The binder covers a largely acidic surface of an AraC-type helix-turn-helix transcription regulator from Trichococcus. Loops on this target supply glutamate, aspartate and asparagine side chains, and adjoining helices add further glutamates along with leucine, methionine and tyrosine. The binder is a nanobody (VHH). All structures and binding outcomes here are computed predictions, and none has been measured.

Target sequence: MVYEYCAAVRDFSTRHYSLLVKKAVNYIHMHLEEDLSLSIIADELYVNASHLSRKFKAETSKSIVDYINQKRIEEAKRYLERGNVSITEVALMVGFNDLNYFSRVFKKTTSLSPSQYSKHCFTET

Starting nanobody: QLQLVESGGGLVQAGGSMRLSCAASRNIDHPIVGWHRQAPGKQRELVAKINREHTKYADSVKGRFTISRDNTKNTVYLQMNSLKVEDTAVYYCAAFQKSSKSLYWGQGTQVTVSS

Structure prediction before any mutation:
């Protein structure tokens, strides 16, 4: 019953992905704050890394690295909107190990630095 | 009230070794634990992180520092070998609890490496 219910409410955006890519996406979402890489995910799924890389890009239009970064930035935005944690803490909480890299990825994804994004959330309300 | 308690810091000569400990006052379910450091006038930076059996290190400490965990004692260690003056900083332990999305910090311990 519970298992069947969970299957029925799965995210529609992944419905057309192959089983391999669905497993990769689920692994990324469940382990977002951890160290993630193509090799780690391929090992966890018992598949060849080059095969996973090609299949993932073909179906999602993103590299695994870009997909992970996008999801981490989405979560970082939620922490920044809370306003009770520093930029450094947000980066760590979403799985980045380097604040400078976090800031570059955040700006690439959102067009704002993390600091600018945080100010925008509080000065625009 | 959860507390993280660091110990083991102090003064050491360059080339020496030191071990830091981070003990949690109570069990934290599946935490990601890291050691961070902050030198005067600099931003806090990750030194080493452990999640279950997986470890990660800053490039500046690879091969010299080792992070390890003793789950029976709720304690994480940072073994620091071949210490350099550049390693001088306040070292902080941090634990991230995934279930609560909460980040906890210790008070920090000073490590001073003299030439």
């Amino acid at each position: 019953m519970v298992y069947e219910y969970c299957a029925a409410v799965r995210d529609f955006s992944t419905r057309h992905y192959s089983l391999l890519v669905k497993k990769a996406v689920n692994y990324i979402h469940m382990h977002l704050e951890e160290d993630l890489s193509l090799s780690i995910i391929a090992d966890e799924l018992y598949v060849n890394a080059s095969h996973l890389s090609r299949k993932f890009k073909a179906e999602t239009s993103k590299s695994i690295v870009d997909y992970i970064n996008q999801k981490r930035i989405e979560e970082a935005k939620r922490y920044l909107e809370r306003g009770n944690v520093s930029i450094t803490e947000v980066a760590l909480m979403v799985g980045f190990n380097d604040l400078n890299y976090f800031s570059r990825v955040f700006k690439k994804t959102t067009s704002l630095s993390p600091s600018q994004y945080s100010k925008h959330c509080f000065t625009e309300t | 009230q959860l507390q993280l308690v660091e110990s083991g810091g102090g003064l050491v000569q360059a080339g020496g070794s030191m071990r830091l400990s981070c003990a949690a006052s109570r069990n934290i379910d599946h935490p990601i634990v890291g050691w961070h450091r902050q030198a005067p006038g600099k931003q806090r930076e990750l030194v080493a992180k452990i999640n279950r059996e997986h470890t990660k290190y800053a490039d500046s400490v690879k091969g010299r520092f080792t992070i390890s965990r003793d789950n029976t004692k709720n304690t994480v260690y940072l073994q620091m070998n071949s210490l350099k003056v550049e390693d001088t900083a306040v070292y902080y332990c941090a634990a991230f609890q995934k279930s609560s999305k909460s980040l906890y910090w210790g008070q920090g311990t000073q490590v001073t490496v003299s030439s």

Residues are numbered sequentially along each chain, without an antibody numbering scheme. Replacements are always in the binder. Each mutant is built from and compared with the reference, the best design so far, which is initially the starting nanobody.

The first mutant changes F to Y at position 96, in CDR3, where the phenylalanine rests against target E33 and M93. When introduced into this binder, the replacement is predicted to impair binding. No reliable bound structure emerges. Tyrosine adds only a hydroxyl, so there may be little room or no suitable partner for a polar group at the ring's tip.

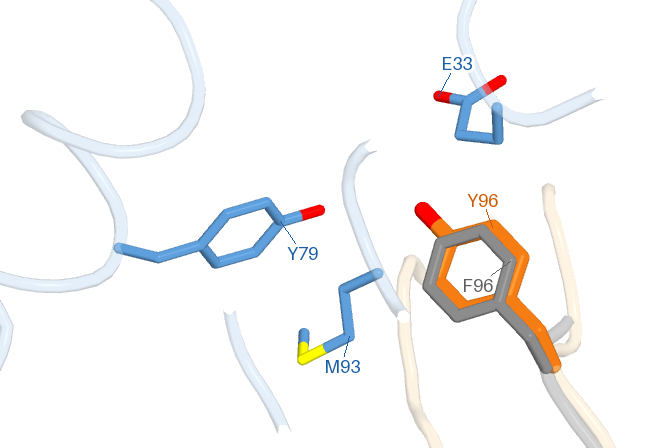
F to Y at position 96 is overlaid on the reference pose, with the old side chain gray, the new one orange and target E33, Y79 and M93 blue. Dashes in these pictures mark polar contacts in a single prediction; the text goes by what most predictions agree on, which may be fewer bonds.

The next mutant combines N to Y at position 51 with L to W at position 103. N51, in CDR2, hydrogen-bonds to target E34, and L103, in CDR3, lies against target E89 and M93. In silico, the pair should lower affinity. The binder's placement is uncertain, and either larger side chain could crowd the interface.

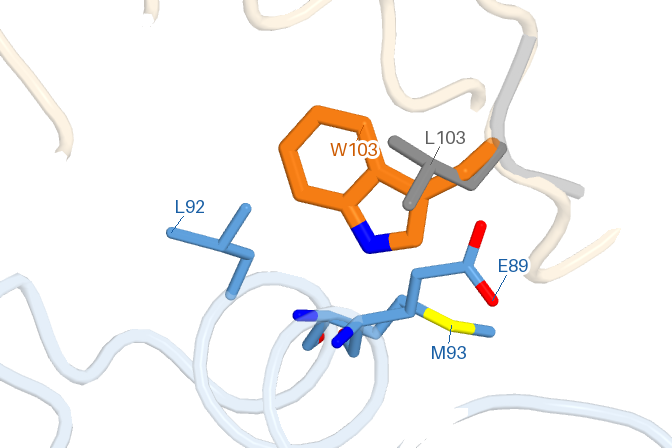
L to W at position 103 is overlaid on the reference pose beside target E89, L92 and M93.

K to H at position 49 is paired with F to Y at position 96. K49, in CDR2, forms a salt bridge with target D35 and a hydrogen bond to target N97, while F96 contacts target E33 and M93. With these replacements, predicted binding weakens. The new contacts are unresolved. A shorter, mostly neutral histidine would probably forfeit the salt bridge, although the tyrosine could account for the result alone.

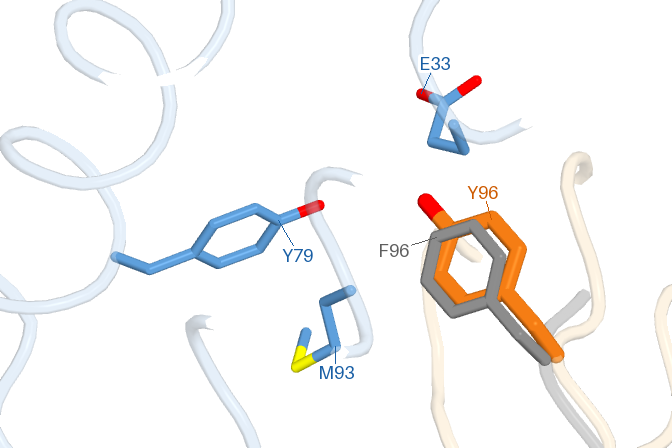
F to Y at position 96 is overlaid on the reference pose near target E33, Y79 and M93.

N to Y at position 51 is then tested alone, replacing the amide that hydrogen-bonds to target E34. In this binder, it is predicted to impair binding. No dependable pose is obtained, so it is unclear whether the lost bond or some feature of tyrosine is responsible.

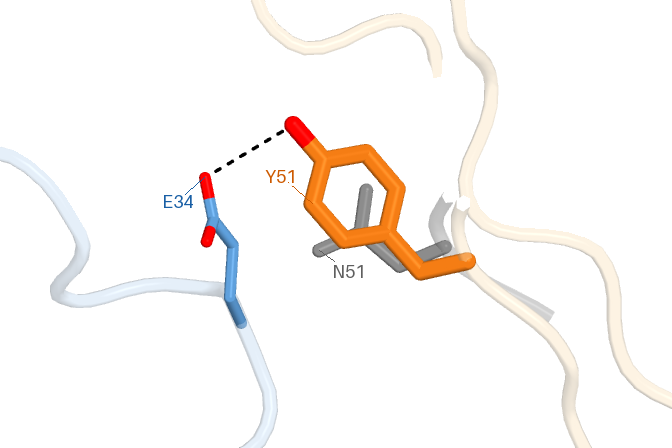
N to Y at position 51 is shown beside target E34.

K to Q at position 49 replaces the lysine that engages target D35 and N97. In silico, this should lower affinity. The complex is poorly defined. Glutamine can form hydrogen bonds but has no charge, which suggests that the attraction to target D35 matters.

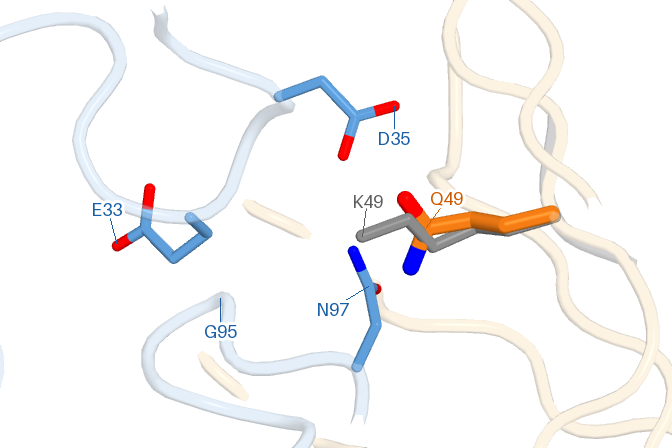
K to Q at position 49 is overlaid on the reference pose with target E33, D35, G95 and N97.

Another mutant carries P to D at position 31, in CDR1, and H to R at position 54, in CDR2. Neither original residue touches the target consistently. With both replacements, predicted binding improves greatly, and this mutant becomes the reference. R54 lies against target I40 and forms a salt bridge with target E44, whereas D31 makes no lasting contact. Arginine's reach and charge offer a plausible explanation, but the two replacements are not tested separately.

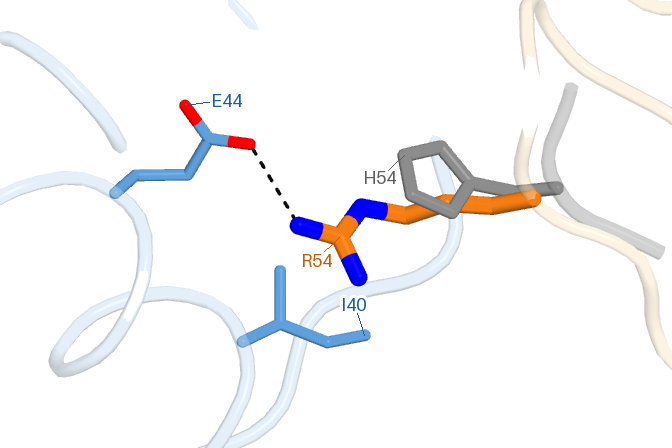
H to R at position 54 is shown with target I40 and E44.

On this background, R to G at position 54 accompanies L to N at position 103. The arginine contacts target I40 and E44, and the leucine contacts target E89 and M93. When introduced together, the replacements are predicted to impair binding severely. No clear pose results. Glycine cannot make the salt bridge and asparagine offers less nonpolar surface, so both may contribute.

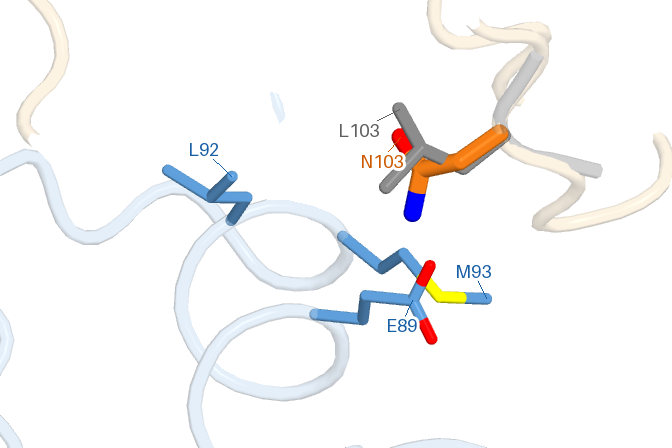
L to N at position 103 is overlaid on the reference pose beside target E89, L92 and M93.

Within CDR3, F to K at position 96 is combined with K to N at position 98. F96 sits against target E33 and M93, and K98 forms a salt bridge with target E34. In silico, the combination should lower affinity sharply. Its contacts cannot be assigned, but a charge beside methionine and a lost salt bridge are both plausible costs.

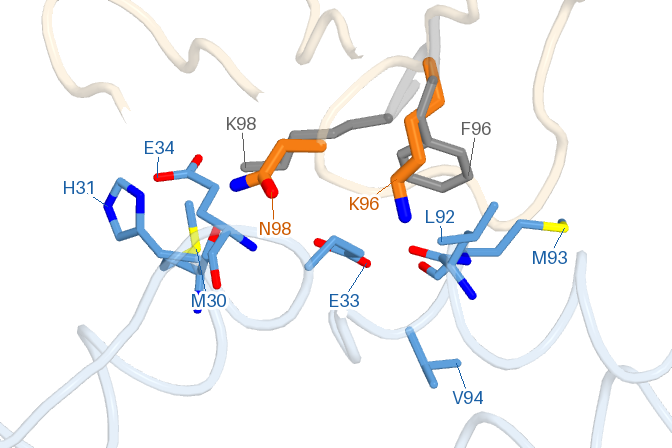
F to K at position 96 and K to N at position 98 are overlaid on the reference pose with target M30, H31, E33, E34, L92, M93 and V94.

The next replacements are R to E at position 52, in CDR2, and K to L at position 101, in CDR3. R52 only grazes target H31, while K101 forms salt bridges with target E33 and E75 and leans on target Y79. With this pair, predicted binding weakens greatly. The binder has no well-defined placement. Both replacements make it more negative, which probably suits the acidic surface poorly.

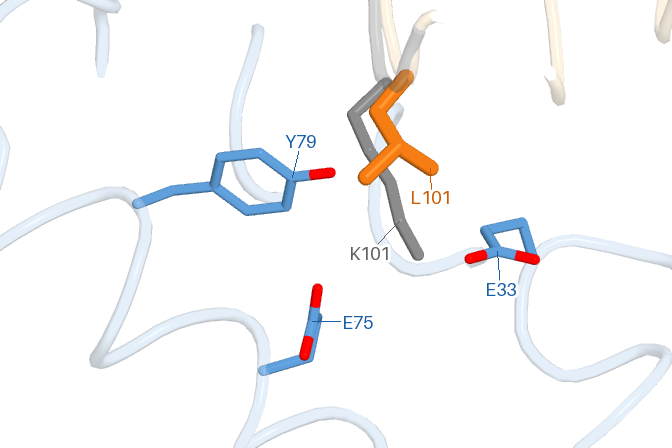
K to L at position 101 is overlaid on the reference pose near target E33, E75 and Y79.

F to Y at position 96 is tested again in the current reference, where the ring still meets target E33 and M93. When introduced here, it is predicted to impair binding severely. The pose is again unreliable, and the agreement between backgrounds suggests a local problem with the hydroxyl.

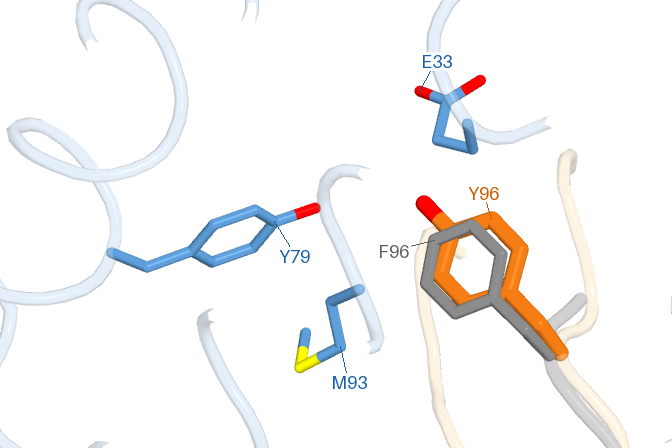
F to Y at position 96 is overlaid on the reference pose beside target E33, Y79 and M93.

R to S at position 54 and F to H at position 96 replace the arginine on target I40 and E44 and the ring on target E33 and M93. In silico, they should lower affinity substantially. The new contacts are unknown. Serine lacks arginine's reach and charge, and histidine is more polar than phenylalanine, but their effects cannot be separated.

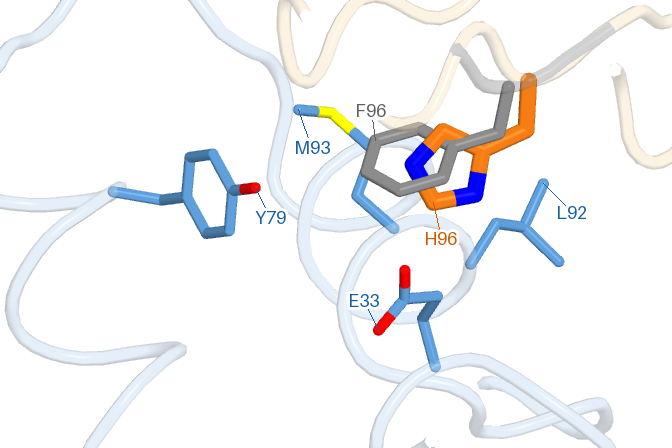
F to H at position 96 is shown with target E33, Y79, L92 and M93.

F to K at position 96 is next paired with L to Y at position 103. Both original residues touch target M93, with F96 also on target E33 and L103 on target E89. With these replacements, modelled binding weakens markedly. No convincing complex forms, possibly because added charge and bulk disturb the packing around the methionine.

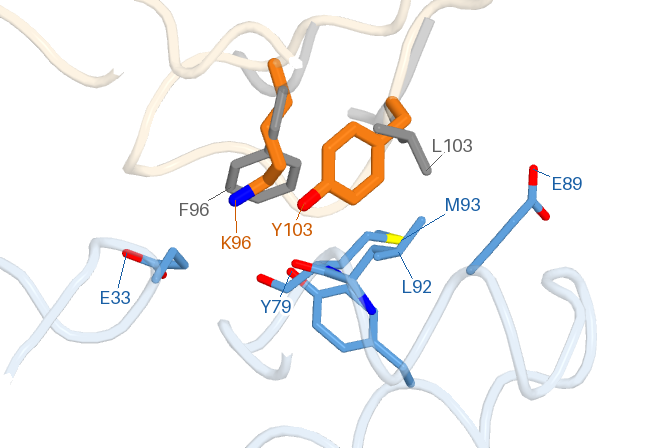
F to K at position 96 and L to Y at position 103 are overlaid on the reference pose with target E33, Y79, E89, L92 and M93.

F to N at position 96 substitutes a small amide for the ring against target E33 and M93. In this binder, it has essentially no predicted effect on binding, and the reference keeps F96. N96 touches target M93 and hydrogen-bonds to its backbone, while binder K101 loses its salt bridge with target E33. The new bond may offset these losses, so an aromatic ring appears not to be essential.

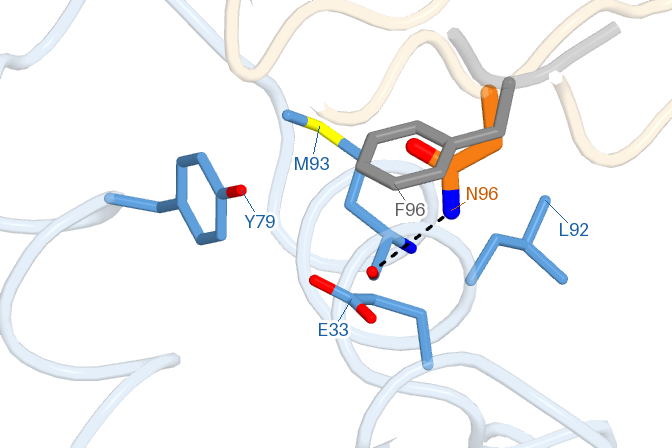
F to N at position 96 is shown with target E33, Y79, L92 and M93.

R to I at position 54 comes with K to R at position 101. R54 engages target I40 and E44, and K101 engages target E33, E75 and Y79. In silico, the pair should lower affinity sharply. The bound arrangement is uncertain. Isoleucine cannot form a salt bridge, and arginine at 101 keeps the charge but changes its shape, so either could be responsible.

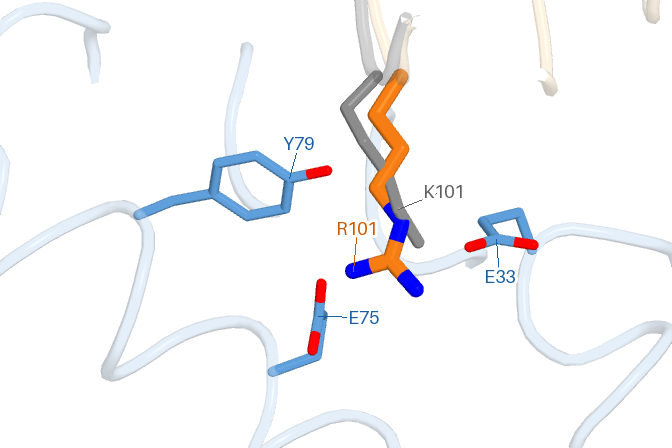
K to R at position 101 is overlaid on the reference pose near target E33, E75 and Y79.

Another CDR3 mutant carries K to E at position 101 and L to K at position 103. The original lysine pairs with target E33 and E75, and the leucine rests on target E89 and M93. With both replacements, predicted binding weakens greatly. No trustworthy pose is available. E101 would probably repel the target glutamates, and any attraction between K103 and target E89 seems insufficient to compensate.

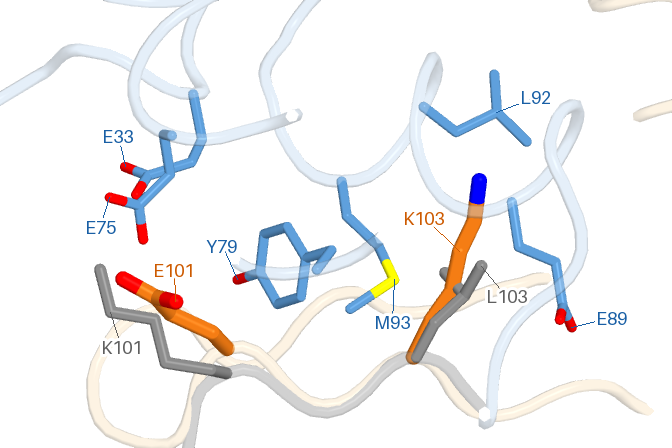
K to E at position 101 and L to K at position 103 are overlaid on the reference pose with target E33, E75, Y79, E89, L92 and M93.

K to Y at position 56 alters a CDR2 residue that lies against target N97. When introduced into this binder, it is predicted to improve binding, and the mutant becomes the reference. Y56 keeps that contact, and binder K49 regains the salt bridge to target D35 seen in the starting design. The ring may offer the asparagine a broader surface, and removing a nearby positive charge may help K49 settle.

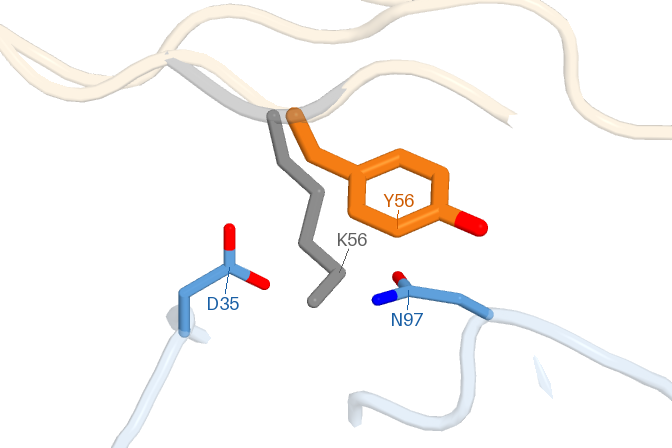
K to Y at position 56 is shown with target D35 and N97.

N to K at position 51 is combined with F to D at position 96. N51 hydrogen-bonds to target E34, and F96 contacts target E33 and M93. In silico, these replacements should lower affinity substantially. Contacts are unresolved. Repulsion between D96 and target E33 is plausible, given that neutral asparagine is tolerated there, but K51 may also contribute.

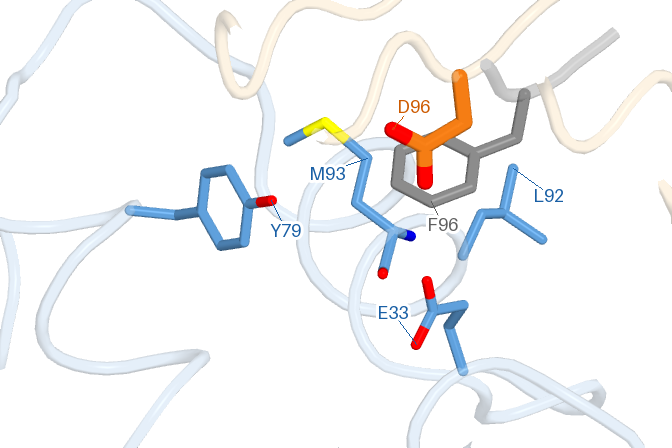
F to D at position 96 is shown with target E33, Y79, L92 and M93.

Within CDR2, N to F at position 51 is paired with E to R at position 53. N51 touches and hydrogen-bonds to target E34, whereas E53 has no consistent target contact. With this pair, predicted binding improves, and the mutant becomes the reference. F51 lies against target E34 without the hydrogen bond, R53 finds no stable partner, and binder R52 loses a salt bridge with target E34. These contacts do not explain the gain. The charge reversal may favor the acidic surface at longer range, but neither replacement is isolated.

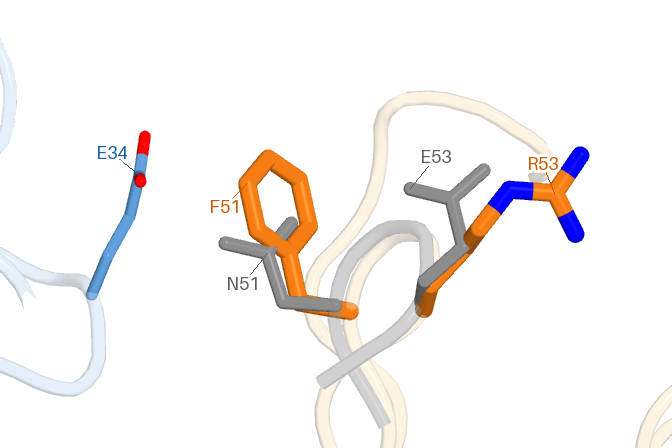
N to F at position 51 and E to R at position 53 are shown with target E34.

This last mutant ranks best overall and is predicted to bind far better than the starting nanobody. It carries P to D at position 31, N to F at position 51, E to R at position 53, H to R at position 54 and K to Y at position 56, and its interface is modelled with confidence.

Final nanobody: QLQLVESGGGLVQAGGSMRLSCAASRNIDHDIVGWHRQAPGKQRELVAKIFRRRTYYADSVKGRFTISRDNTKNTVYLQMNSLKVEDTAVYYCAAFQKSSKSLYWGQGTQVTVSS

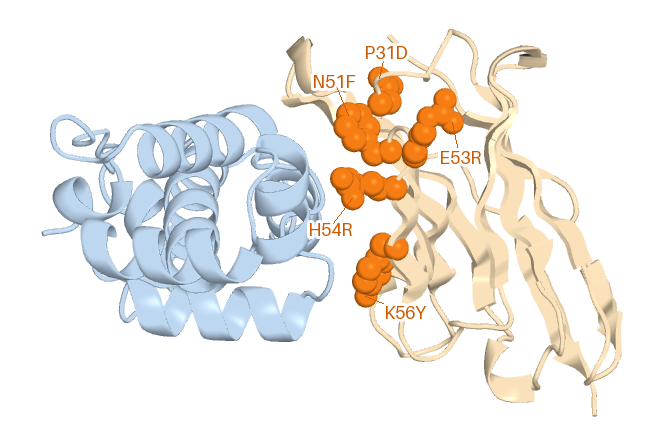
The final complex is shown with the target pale blue, the binder pale orange and the side chains that differ from the start as orange spheres.

Against this target, the predictions favor long, positive side chains facing the acidic residues. Binder K49 pairs with target D35, R54 with target E44 while lying on I40, K98 with target E34, and K101 with target E33 and E75. Uncharged packing completes the interface: binder F96 and L103 cover target M93, Y56 meets target N97, and F51 meets target E34. Binder I32, on target E33 and E34, and the framework residues H36, L46 and W105, around target E89, L92 and N97, also make contacts but are never varied.

The predictions favor lysine at 49, tyrosine over lysine at 56, and phenylalanine or asparagine at 96. R54 with D31, and F51 with R53, are favored as pairs. Tyrosine at 51 or 96 and glutamine at 49 are each disfavored alone. On the less direct evidence of double mutants, the predictions also argue against placing a charge at 96, replacing L103, or giving up R54, K98 or K101.